Researcher: How does this 94-residue minibinder sit on its target, a tail fiber protein from Bragavirus?

Target sequence: MKLTEERKTKLNALIRTLLHNGKNEIVFKKKDNSVRVIRCTLDYDIIPTEYHPKQDDSKLLTEKETKTPSYIRVFDTEINAWRSIITENIISVNSMLYEEILRLV

Starting design: DERRERREEIVERLLRFRGQLIRAYDRARRRVERNPGNRDLRAILREAGELLDDFNDLLIRYLRRLIEIDEGDEELVDRYERLIRIIERARRNR

Computed backbone of the complex, before any changes:
């Protein structure tokens, strides 16, 4: 299912906003049709300091992003590592089905 | 009828999702209050507020559509109108 660029941007922002509030659950489907459940966050009060990204307000790179990526970076709290989740492979976020989330964007 | 129950079920799920967005916004606000000079925290709060506003707009539009569909059910219409008023008041008070 393909999303317009505007819907991709809103969907990415919506999920990231939820992830900034504590620990969250994402259920997604891998290419082999297996289902994966991860406990994840973007809440830097929970992410250990050594895993925080580099200072984002540094202007060393031109940050002109032309398109919203088709994935979202989340911190997996069970393995203490960053993961990339393909947004379109998401089944649910905090028990809200992907189809229900799509109605919001 | 079963179609009406499904519409009510969808409204309840949307209200629960709105609750998640409100809690994310409230947490972002409290984090900014505790560290008001942190630009990253202010950016997170700004984004959460914009998303909550966008979601509230969509929910109000959906509720107005349901009022048209269920216009003969005065109790349901009153409930949806109350919800719209609550959402609009909450936005003005942010």

Modeller: The helical starting design has no reliably predicted position on the target. All structures and binding effects here are computed estimates that experiments would have to confirm.

Researcher: What does R27N do in the binder's first helix?

Modeller: Predicted binding is essentially unchanged. Trading a long, positive side chain for a short, neutral amide leaves the placement uncertain, and the starting design remains the parent sequence.

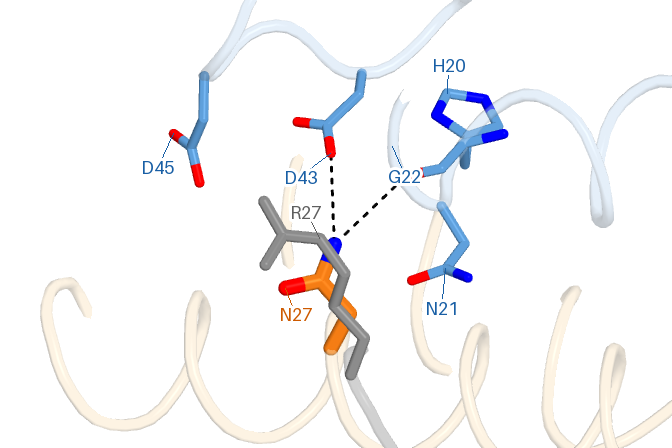
R27N near target H20, N21, D43 and D45, with the old side chain gray, the new one orange and target residues blue. Throughout, dashed lines are the polar contacts of just the one model drawn; the text counts only contacts that most of the models share.

Researcher: And R27Q, with a longer amide?

Modeller: The modelled interaction stays about the same. Where the arginine had no dependable contacts, glutamine rests against target N21, but that brings no clear benefit and the parent sequence stays.

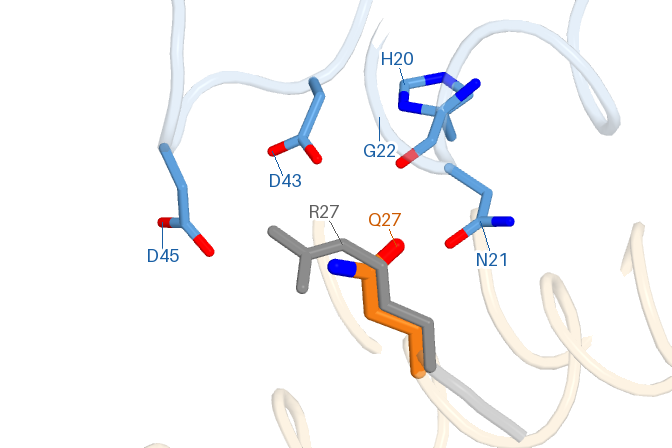
R27Q with target H20, N21, G22, D43 and D45.

Researcher: What about A24S, in the same helix?

Modeller: It is predicted to weaken binding, so alanine stays. Neither version docks convincingly. Serine is more polar and less suited to a helix, either of which might matter.

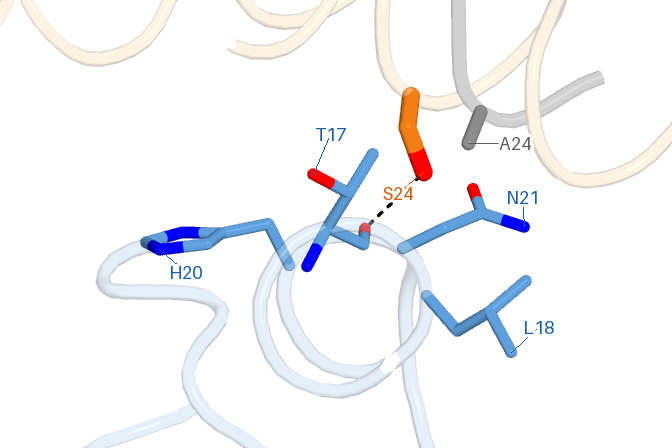
A24S with target T17, L18, H20 and N21.

Researcher: How does R31F fare, further along that helix?

Modeller: It gives a predicted loss and is dropped. An aromatic ring replaces a flexible, charged side chain, but with both placements uncertain, no particular contact can be blamed.

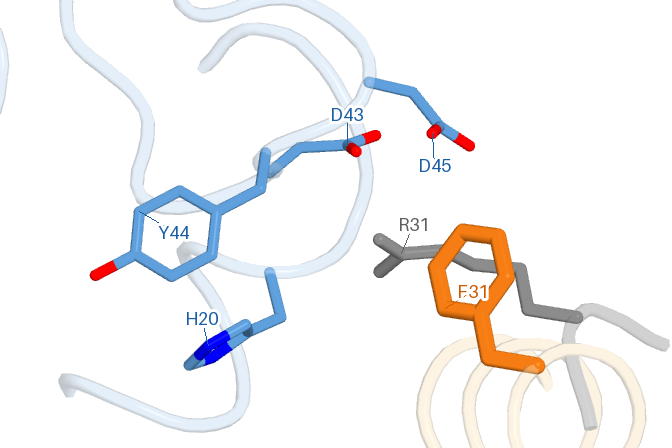
R31F with target H20, D43, Y44 and D45.

Researcher: Does G19A, also in the first helix, change anything?

Modeller: Predicted binding is about level. Alanine generally steadies a helix better than glycine, yet the binder still finds no definite position. The parent sequence keeps glycine.

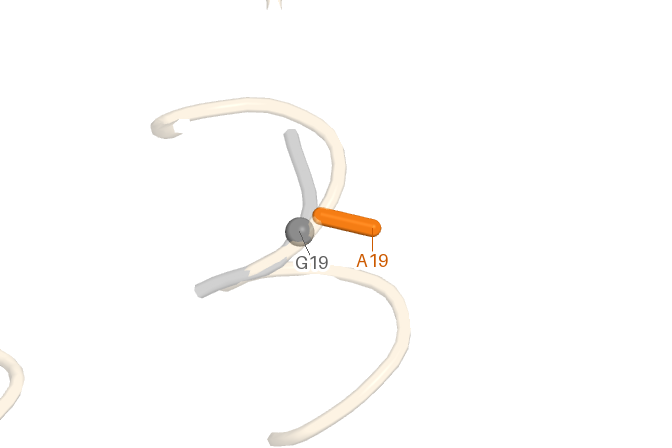
G19A, with no target residue close enough to be drawn.

Researcher: What happens with A48T, in the second helix?

Modeller: The modelled interaction gets weaker, and alanine is retained. Threonine's branched side chain is bulkier and less comfortable in a helix, a possible cause, though neither version offers trustworthy contacts.

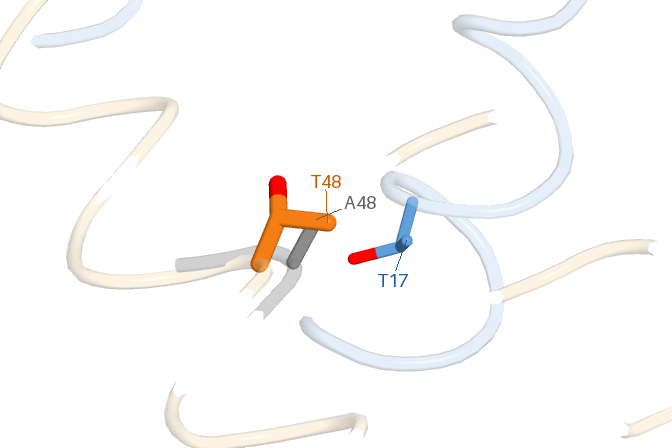
A48T with target T17.

Researcher: What does R31L do?

Modeller: It is computed to be unfavorable and is discarded. Like phenylalanine, leucine removes the charge and adds hydrophobic surface, while the docking remains unresolved.

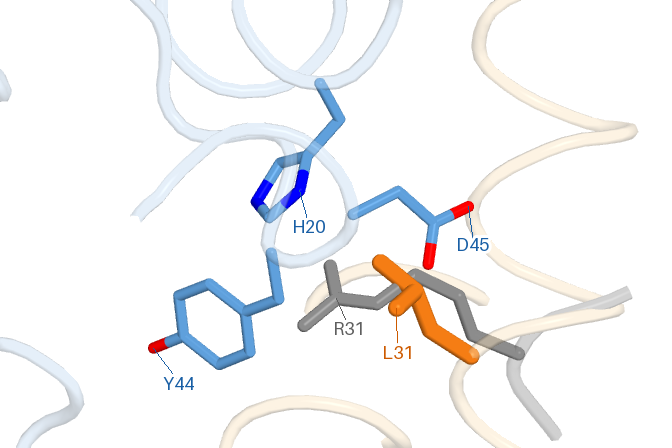
R31L with target H20, Y44 and D45, the old binder laid onto the new pose.

Researcher: And a polar replacement there, R31N?

Modeller: Predicted binding is reduced, again without a settled pose. Aromatic, aliphatic and polar replacements all fall short, suggesting that arginine's charge or reach matters. R31 stays.

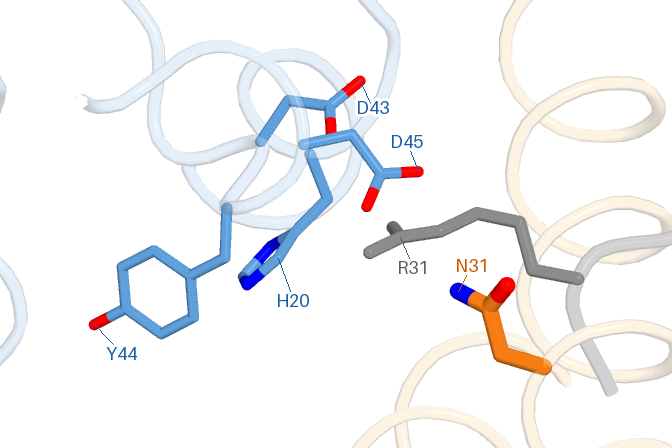
R31N with target H20, D43, Y44 and D45.

Researcher: What about R23Y, in the first helix?

Modeller: This variant is predicted to weaken binding and is set aside. Its position on the target is as uncertain as before, so contacts cannot explain the result.

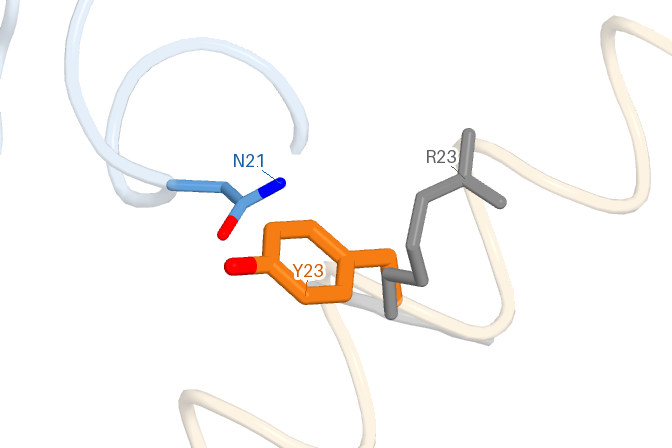
R23Y with target N21.

Researcher: And R23F, the same ring without the hydroxyl?

Modeller: That is also a predicted loss, with the placement still undefined. Both rings remove a charge and a helix-friendly side chain, which may be their shared cost. The starting design is still the parent sequence.

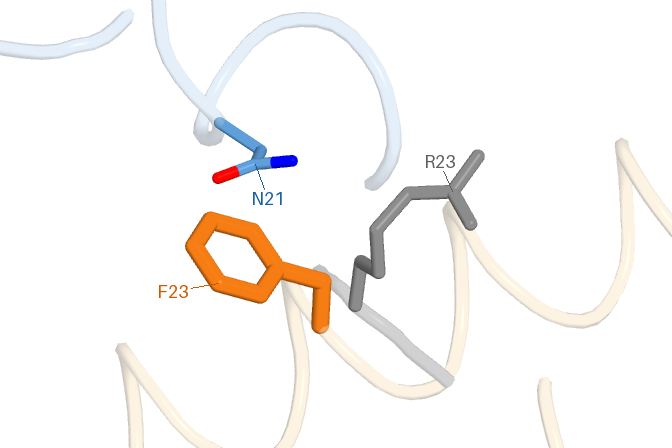
R23F with target N21.

Researcher: What does L14T do, earlier in that helix?

Modeller: The modelled interaction gets much stronger. The leucine version had no reliable pose, whereas binder T14 now lightly brushes target M96 and L104. Such slight contact hardly explains so large a change. Perhaps the smaller side chain lets the helix settle against these hydrophobic residues. This variant becomes the parent sequence.

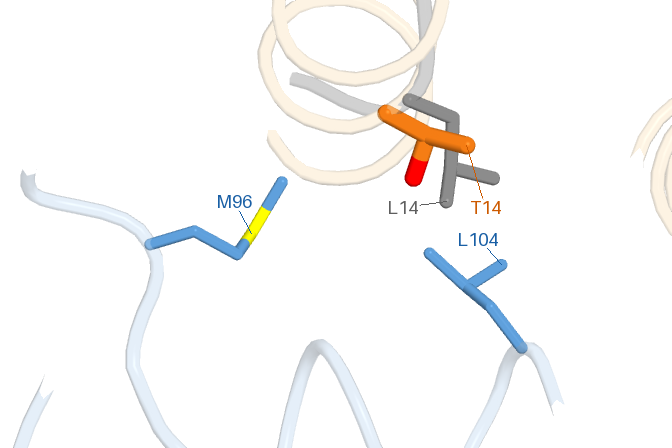
L14T with target M96 and L104.

Researcher: How does L51T, in the second helix, compare with that?

Modeller: It brings a large predicted gain and is carried forward. Binder L51 lay against target A13 and L14, while threonine keeps only the L14 contact. Elsewhere, binder R27 goes from resting on target N21 to hydrogen bonding with it, and binder R31 gains a hydrogen bond to the backbone of target H20. Binder F17 loses its contact with target L104. A plausible reading is that less bulk lets the binder shift against the target helix, bringing the arginines into hydrogen-bonding position.

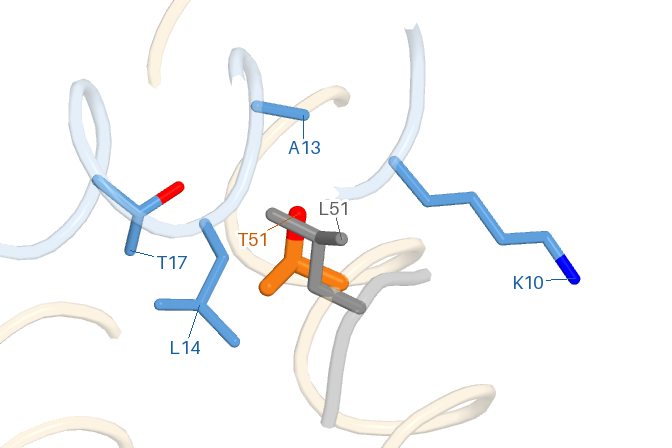
L51T with target K10, A13, L14 and T17.

Researcher: What about Y62E, further along the second helix?

Modeller: Predicted binding is improved. The tyrosine had no consistent partner, whereas glutamate forms a salt bridge with target R103. Binder I10 also comes to rest on target E100, and binder L21 on target T17. Pairing opposite charges probably helps seat this end of the interface. Y62E joins L14T and L51T in the parent sequence.

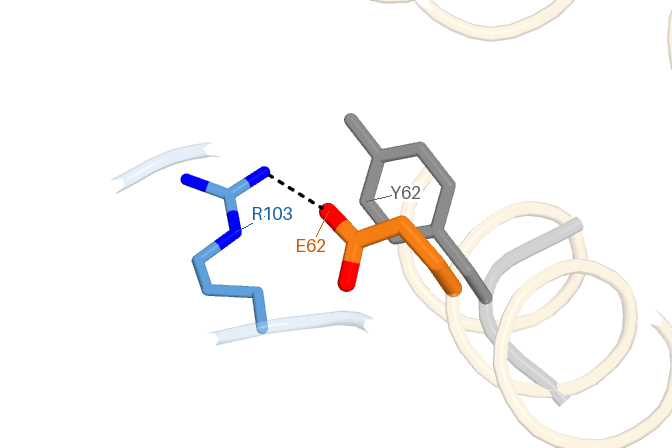
Y62E with target R103.

Researcher: What does I10V do in the first helix?

Modeller: It leaves predicted binding much as it was. Valine lies against target E100 just as isoleucine does, so the extra carbon seems to contribute little. Isoleucine stays.

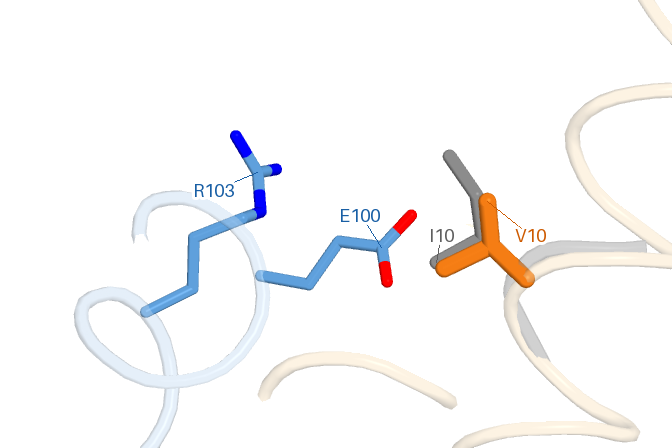
I10V with target E100 and R103.

Researcher: And the charge reversal E75R, in the third helix?

Modeller: It is computed to be roughly neutral and is not adopted. Neither side chain keeps any contact with the target, which probably explains why the charge matters so little.

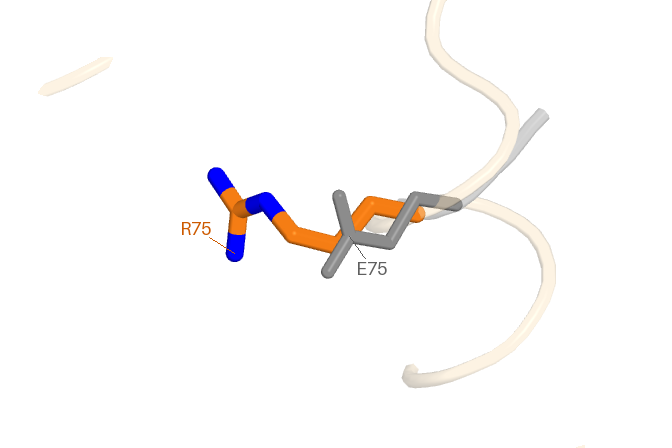
E75R, with no target residue close enough to be drawn.

Researcher: How does A24E fare in the first helix?

Modeller: Predicted binding is reduced. Binder A24 nestles against target T17 and N21, and glutamate keeps those contacts while also reaching H20. However, binder R27 trades its hydrogen bond to target N21 for one to the H20 backbone, binder R31 loses its bond to that backbone, and binder A48 parts from target T17. The larger, charged side chain appears to disturb a close fit. Since serine was also unfavorable, this position seems to prefer something small and nonpolar, and alanine stays.

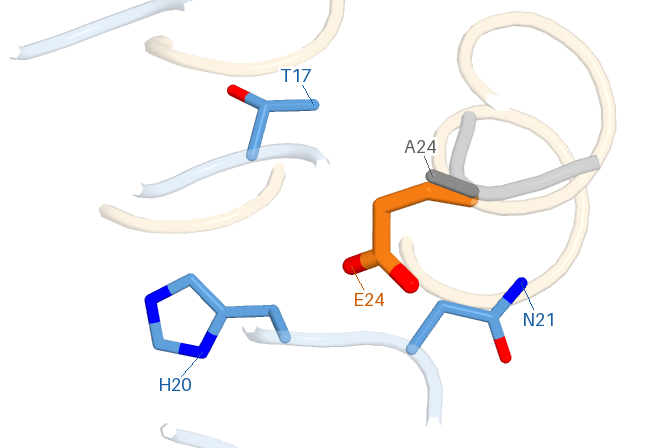
A24E with target T17, H20 and N21.

Researcher: Which design comes out best overall?

Modeller: The one carrying L14T, L51T and Y62E. Its predicted binding is far stronger than that of the start, and its interface is modelled with confidence.

Final design: DERRERREEIVERTLRFRGQLIRAYDRARRRVERNPGNRDLRAILREAGETLDDFNDLLIRELRRLIEIDEGDEELVDRYERLIRIIERARRNR

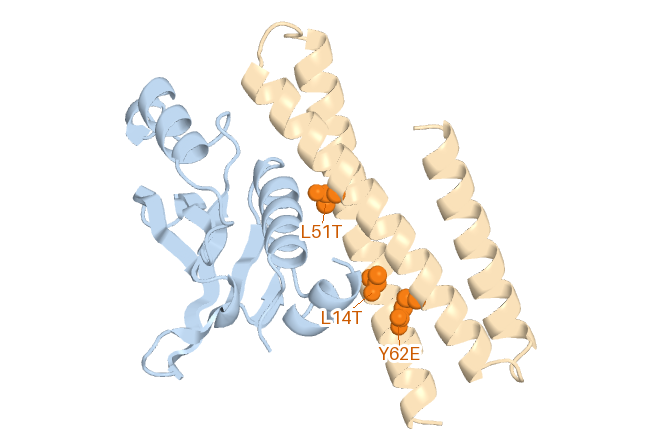
The whole final complex, with the target pale blue, the binder pale orange and side chains that differ from the start as orange spheres.

Researcher: What does this target want from a binder?

Modeller: The predictions favor a hydrophobic center with charged edges, supplied by the first two helices. Binder F17, L21, F55 and L58 together cover target L14, T17, L18, M96, I101, L104 and V105. Around them, compact side chains are preferred: threonine at binder positions 14 and 51, and alanine at 24 and 48, both against target T17.

At one edge, binder R27 and R31 form salt bridges with target D43 and D45 and hydrogen bond to N21 and the H20 backbone, respectively. Arginine is favored at 31, while amides at 27 made little difference before a pose emerged. Glutamate at binder 62 suits target R103, although binder R65 puts a like charge nearby. Binder R13, E47 and D54 pair with target E100, R16 and K10, and binder Q20 hydrogen bonds to target N94, though no variant tests these.

The predictions argue against leucine at binder 14 or 51, serine or glutamate at 24, threonine at 48, aromatic rings at 23, and giving up the arginine at 31.